# Shaping a minibinder for a Stigmatella STAS/SEC14 protein

The target is a STAS/SEC14 domain-containing protein from Stigmatella, or possibly one domain of it: MIDTHNMSPPSSCVFDDSLWPLLLIRLEGPLSPRQFEEMLETRERYLLRGERHLTLVDRVRGTVPPAPQRKLQDDWMARHAALLRERQLGIAYAFDSRFLRWMLNLGFRLKPPPFPYYTASRLEQAAAWAAHRFQEEGMGEAAGRVRQRFALSPGRSP

The starting binder has 88 residues: SEEERRELARKRGILRIAIDDLQGFLEELEASPDPDDEDLARRAREVLRRARRGYREAAGGDPDAIEEILRIFREGGFLFYVIEQALN

The site is mostly helical. Target residues Phe99, Trp102, Met103, Leu106, Gly107 and Leu110 form a hydrophobic strip, accompanied by Arg98 and Arg109, while Val64, Arg70 and Asp74 make up a neighboring patch. The binder meets this surface mainly with helices 1 and 4.

All structures here, and the effects of every sequence change, are computed rather than measured. Each mutant is built on the best design so far, the current lead, and compared with it.

## The binder's hydrophobic face

The first mutant combines Phe80Gln and Gln85His in helix 4. Phe80 rests against the target's Phe99, Trp102, Met103 and Leu106, and Gln85 hydrogen-bonds to Asp74. Predicted binding goes down, so the starting design stays. Neither new residue keeps a consistent contact, and either loss could account for the decline.

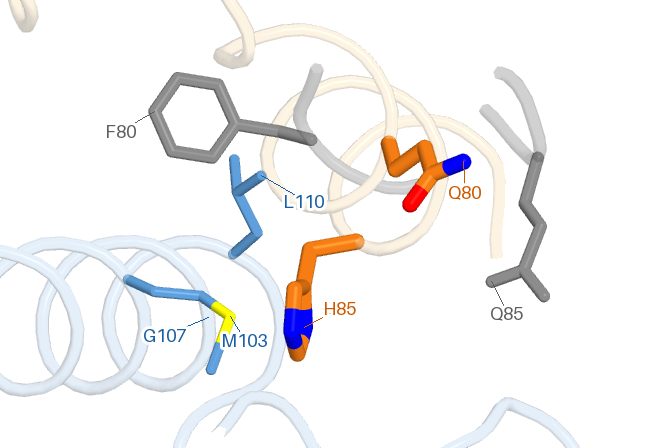
Phe80Gln and Gln85His near target Met103, Gly107 and Leu110, with the old binder overlaid on the new pose (old side chains gray, new orange, target blue). Only one of the repeated predictions is pictured each time, with dashes for its possible hydrogen bonds; the description keeps to bonds found in a majority of the models.

Next come Phe25Trp in helix 1 and Ile83Met in helix 4. Phe25 touches target Arg98, Phe99 and Trp102, while Ile83 touches Leu106. The predicted outcome is a loss of affinity, and the pair is dropped. The binder cannot be placed reliably, so crowding by tryptophan is only a guess.

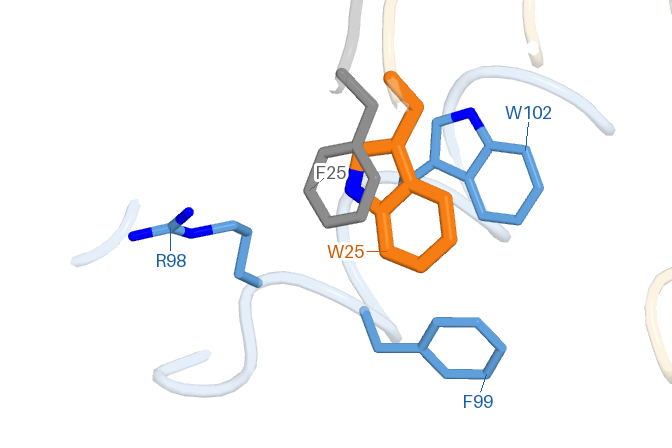
Phe25Trp beside target Arg98, Phe99 and Trp102.

Ile14Thr and Leu22Phe alter helix 1, where Ile14 grazes target Leu110 and Leu22 leans on Trp102. In the model, they appear to compromise binding severely and are discarded. No trustworthy arrangement emerges to show why.

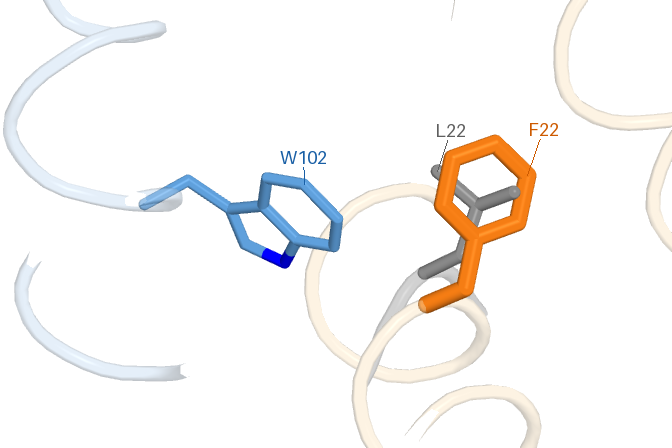
Leu22Phe beside target Trp102.

Phe25Leu, Phe78Arg and Tyr81Phe change three aromatics at once. Phe25 lies on the strip, loop residue Phe78 touches target Phe99, and Tyr81 in helix 4 meets Val64, Arg70 and Met103. Predicted binding is far worse than that of the current lead, which stands. The pose is uncertain, though a charge beside Phe99 is a plausible liability.

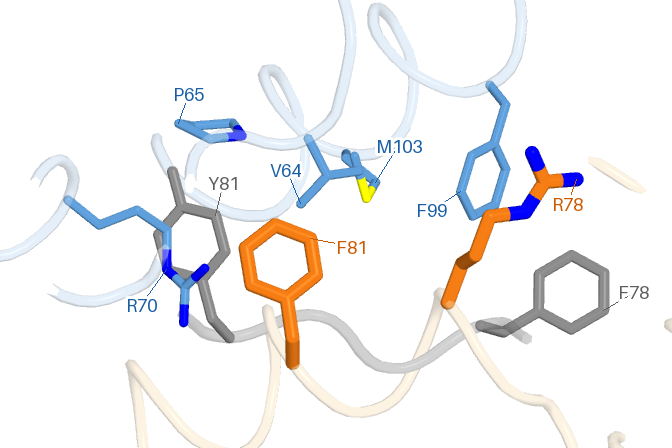
Tyr81Phe and Phe78Arg with target Val64, Arg70, Phe99 and Met103.

## Helix 1 and the target's arginines

Phe25Leu returns, now with Gly24Glu. Gly24 has no regular partner, while Phe25 touches target Arg98, Phe99 and Trp102. Modeling suggests that the binder gains affinity, and this mutant becomes the current lead. Glu24 forms a salt bridge with target Arg109, Leu25 keeps Arg98 and Trp102, and binder Glu28 picks up target Arg101. The added charge pairing probably helps, and Leu25 is evidently tolerable here.

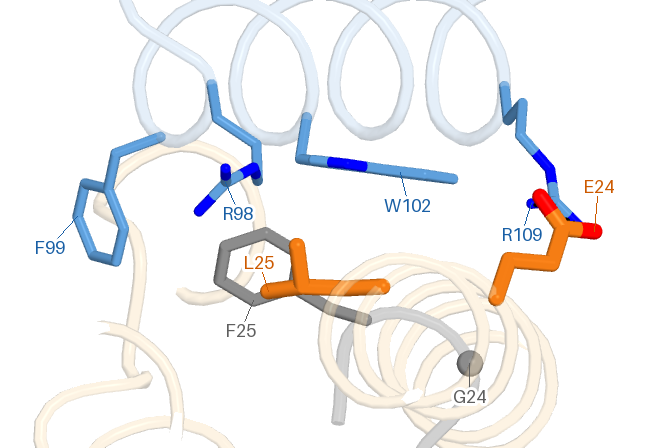
Phe25Leu and Gly24Glu with target Arg98, Phe99, Trp102 and Arg109.

Asp21Ser and Asp37Glu follow. In the current lead, Asp21 touches target Trp102 and Leu106, hydrogen-bonds to Asn105 and pairs with Arg109, while loop residue Asp37 pairs with Arg98. The substitutions make predicted binding stronger, and both are kept. Ser21 hydrogen-bonds to Trp102, and the longer Glu37 lies against Arg98 while retaining the salt bridge. Binder Glu28 and Ser32 gain backbone hydrogen bonds with Arg98. These links may outweigh the loss of the Arg101 bridge and of Tyr81's contacts with target Val64 and Met103.

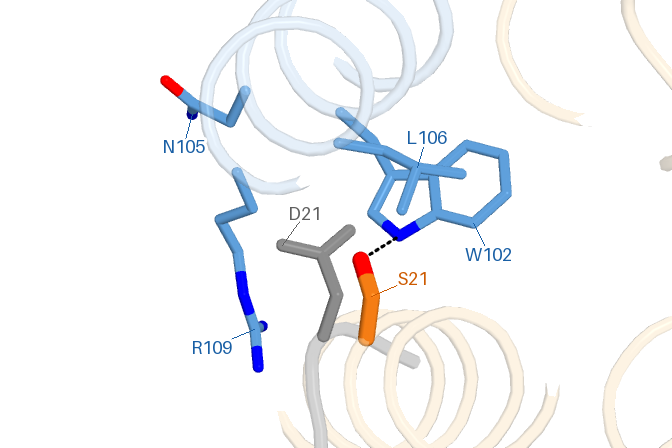
Asp21Ser among target Trp102, Asn105, Leu106 and Arg109.

Another mutant carries Ser21Gly, Phe80Lys and Gln85Glu. Ser21 bonds to target Trp102, Phe80 touches Phe99, Trp102 and Met103, and Gln85 is now unengaged. Predicted binding stays about level, so the current lead is unchanged. Gly21 retains the backbone bond, and Lys80 still reaches Phe99 and Met103, presumably through its hydrocarbon stem. Glu85 sits near the like-charged target Asp74, but gains elsewhere, including the restored Arg101 bridge, may compensate.

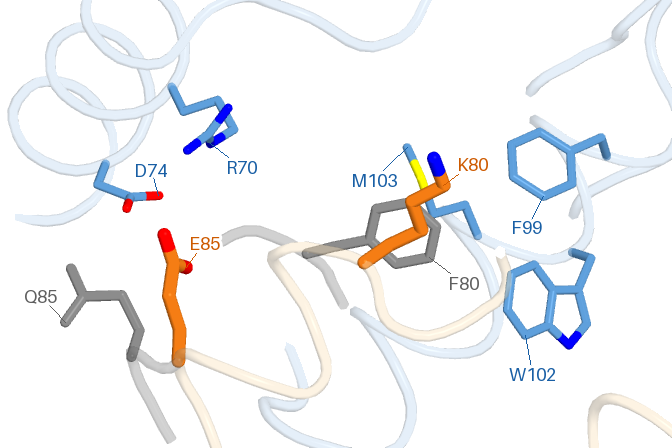
Phe80Lys and Gln85Glu with target Asp74, Phe99, Trp102 and Met103.

Ser21Ile, Ser32Trp and Val82Tyr all add bulk. Ser21 bonds to target Trp102, loop residue Ser32 bonds to Arg98, and Val82 in helix 4 touches Gly107 and Leu110. The prediction is a loss of affinity, and none is retained. Both backbone bonds survive, Ile21 spreads over Trp102, Leu106 and Arg109, and Tyr82 reaches Arg70, Met103 and Gly107. The added contacts do not explain the decline.

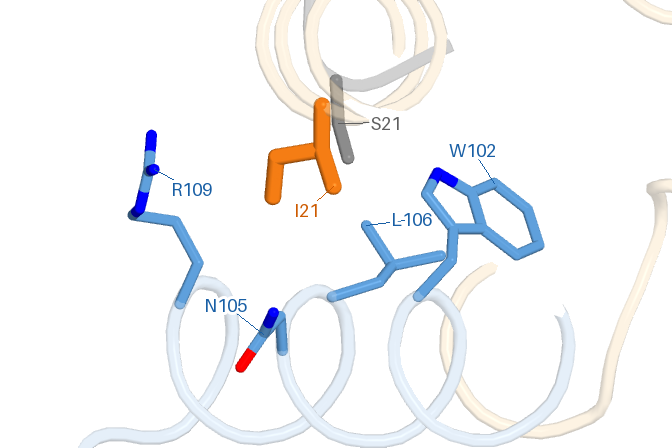
Ser21Ile among target Trp102, Asn105, Leu106 and Arg109.

## Helix 4 and the loop before it

Glu67Pro changes a helix 3 residue with no lasting target contact, and Tyr81Trp enlarges a ring resting on target Arg70. The pair appears neutral in the model and is not adopted. Pro67 remains unengaged, while Trp81 keeps Arg70 and adds a hydrogen bond to Asp74. Such a bond may earn little when it competes with water.

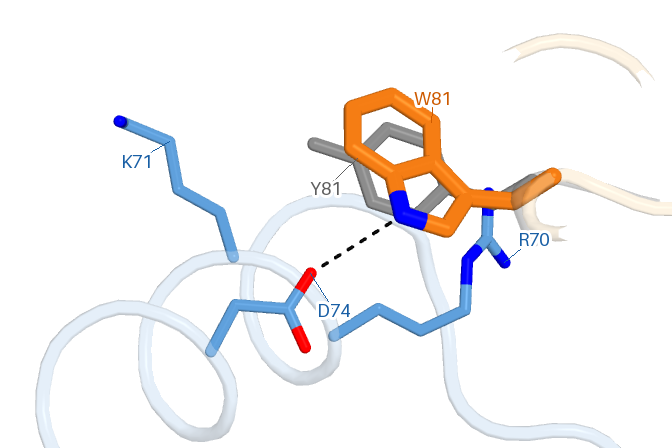
Tyr81Trp beside target Arg70, Lys71 and Asp74.

Tyr81Trp is tried again with Leu79Gly and Val82Leu. Loop residue Leu79 has no regular partner, Tyr81 touches target Arg70, and Val82 touches Gly107 and Leu110. Predicted binding is better than that of the current lead, so all three carry forward. Trp81 spans Val64, Arg70 and Met103, Leu82 covers Leu106 and Gly107, and Gly79 brushes Met103 and Leu106. Binder Ala86 reaches Leu110, while Phe80 leaves the strip. Glycine's flexibility may let helix 4 settle differently.

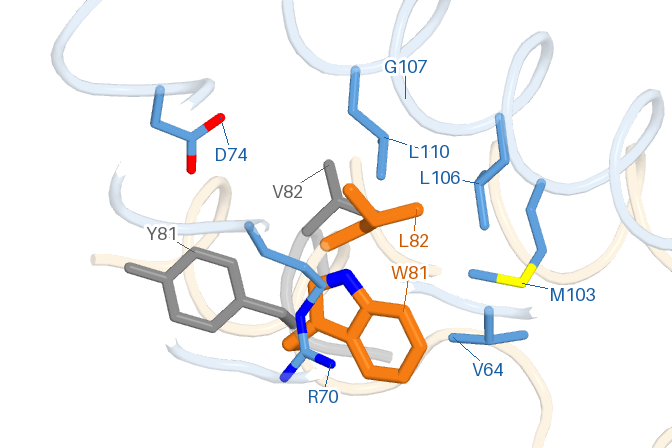
Val82Leu and Tyr81Trp with target Val64, Arg70, Met103, Leu106 and Gly107.

Glu37Val, Phe78Tyr and Leu82Lys come next. Glu37 pairs with target Arg98, Phe78 lies against Phe99 and Trp102, and Leu82 covers Leu106 and Gly107. Modeling suggests a large loss of affinity, and the mutant is set aside. Tyr78 and Lys82 keep the same neighbors, but Val37 only skims Arg98, which also loses its backbone bonds with binder Glu28 and Ser32. Dismantling that network and placing a charge on the strip are both likely costs.

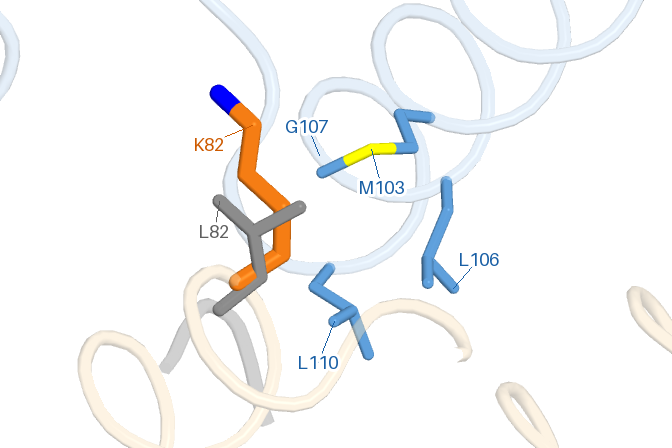
Leu82Lys among target Met103, Leu106, Gly107 and Leu110.

Phe78Asn and Leu82Glu put polar groups where the binder covers target Phe99, Trp102, Leu106 and Gly107. They make predicted binding much weaker and are dropped. Asn78 now meets target Val64, and Glu82 has only glancing contact with Arg70 and Met103. Both leave their former partners, probably because polar groups gain little there in exchange for shedding water.

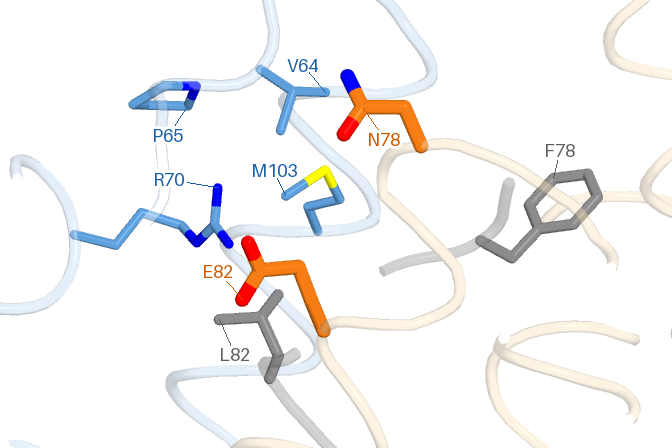
Leu82Glu and Phe78Asn near target Val64, Arg70 and Met103, with the old binder overlaid on the new pose.

The next mutant has Glu37Gln, Phe78Leu and Ile83Thr. Glu37 pairs with target Arg98, Phe78 touches Phe99 and Trp102, and Ile83 grazes Leu110. Predicted binding falls sharply, and the current lead stays. Gln37 trades the salt bridge for a hydrogen bond, Leu78 loses Trp102, and Thr83 remains peripheral. The two backbone bonds with Arg98 vanish again, hinting that Glu37 helps organize them.

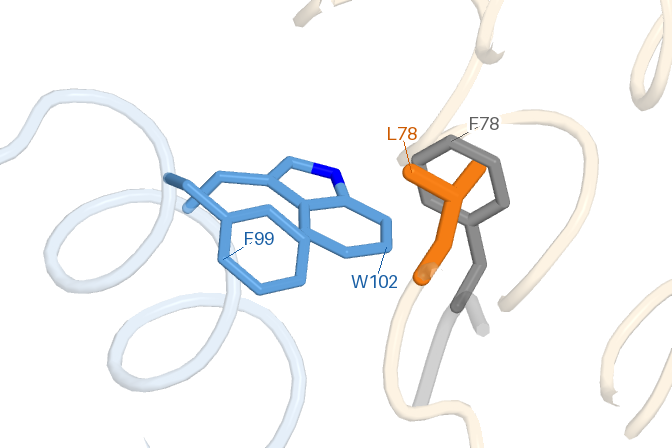
Phe78Leu beside target Phe99 and Trp102.

Leu48Ile in helix 2 arrives with Phe80Ala and Gln85Lys. Neither Leu48 nor Phe80 consistently touches the target now, while Gln85 again hydrogen-bonds to target Asp74. The predicted outcome is a gain of affinity, making this the current lead. Lys85 lies against Asp74 and forms a salt bridge. That is the likeliest cause, although Ile48 and Ala80, both unengaged, could act indirectly.

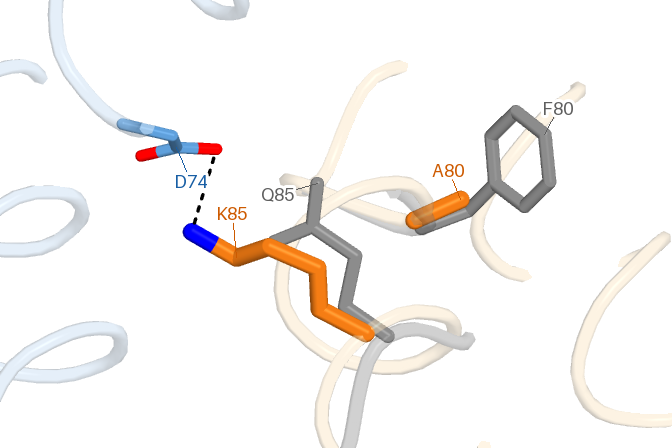
Gln85Lys and Phe80Ala with target Asp74.

## Around the target's Arg98 and Trp102

Leu29Ala shortens a helix 1 side chain resting on target Arg98, and Gly79Asp adds a charge where the loop brushes Met103 and Leu106. In the model, the pair appears to compromise binding badly and is discarded. Ala29 still reaches Arg98, but Asp79 presses on Met103 and binder Trp81 loses target Val64. An acid may suit this greasy spot poorly, and the smaller alanine may also cost something.

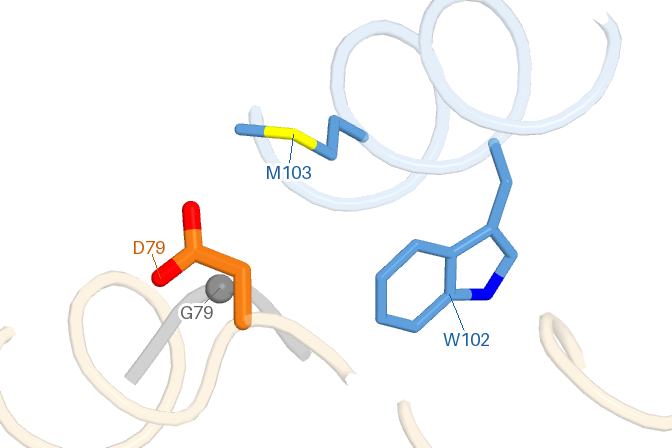
Gly79Asp beside target Trp102 and Met103.

Leu25Tyr and Phe78Asn now accompany Leu29Ala. Both leucines touch target Arg98, Leu25 also meets Trp102, and Phe78 covers Phe99 and Trp102. Predicted binding is far worse than that of the current lead, which is retained. Tyr25 adds Phe99, but Ala29 and Asn78 scarcely reach their partners. Thinner packing at those two positions is a plausible cause.

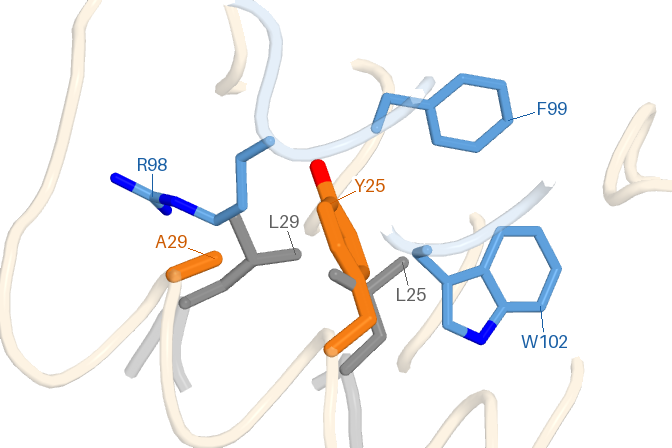
Leu25Tyr and Leu29Ala with target Arg98, Phe99 and Trp102.

Leu25Asp and Phe78Ile replace two residues that share target Trp102 and touch Arg98 and Phe99, respectively. Modeling suggests that the binder roughly retains its affinity, so the current lead stays. Asp25 touches Trp102, hydrogen-bonds to Asn105 and pairs with Arg109, while Ile78 only skims the strip. Binder Ser21 switches its hydrogen bonds from Trp102 to Arg109. This new polar network may offset the lost aromatic packing.

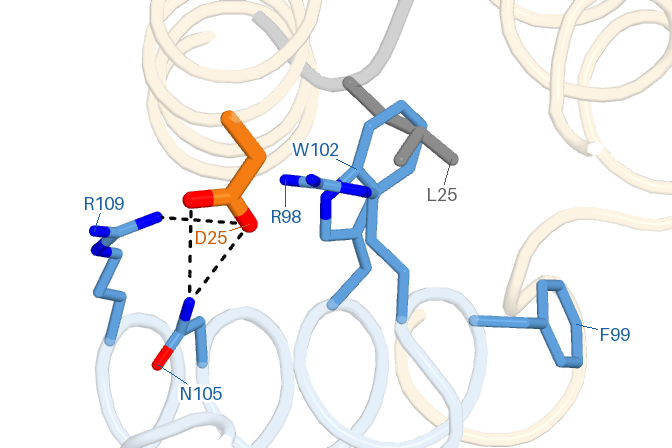
Leu25Asp with target Arg98, Trp102, Asn105 and Arg109.

## The whole interface

The best design overall is the mutant that added Leu48Ile, Phe80Ala and Gln85Lys: SEEERRELARKRGILRIAIDSLQELLEELEASPDPDEEDLARRAREVIRRARRGYREAAGGDPDAIEEILRIFREGGFGAWLIEKALN

It also inherits Asp21Ser, Gly24Glu, Phe25Leu, Asp37Glu, Leu79Gly, Tyr81Trp and Val82Leu. Its interface is modeled with confidence, and it is predicted to bind far better than the starting design.

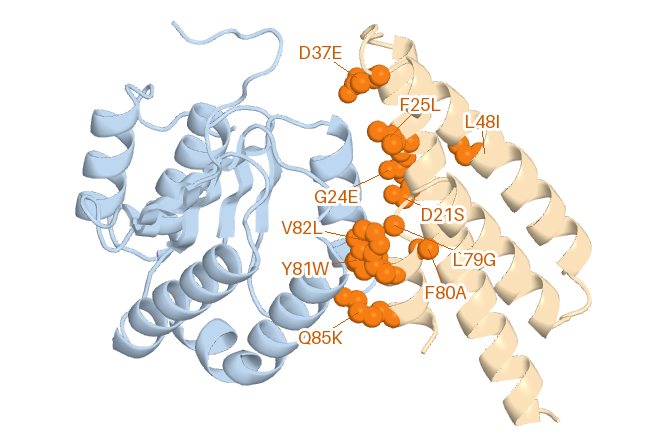
The final complex, with the target pale blue, the binder pale orange and side chains that differ from the start as orange spheres.

Every mutant changes several residues, so preferences at single positions remain inferences. Overall, the predictions favor a hydrophobic center edged with complementary charges. On the binder, that means glutamate at 24 for target Arg109, glutamate at 37 for Arg98 and lysine at 85 for Asp74. Binder residues 28 and 32 add backbone hydrogen bonds with Arg98, and Leu29 rests against it.

In the center, the favored binder surrounds target Trp102 with a small hydrogen-bonding serine at 21, leucines at 22 and 25, and phenylalanine at 78, although Asp25 with Ile78 is a comparable alternative. Glycine at 79 accompanies tryptophan at 81 over target Val64, Arg70 and Met103, and leucine at 82 over Leu106 and Gly107. In that arrangement, position 80 needs no large side chain.

The predictions disfavor combinations that remove the acid at binder position 37, shorten Leu29, introduce charges at 79 or 82, make 78 more polar, or put larger aromatics at 22 or 25.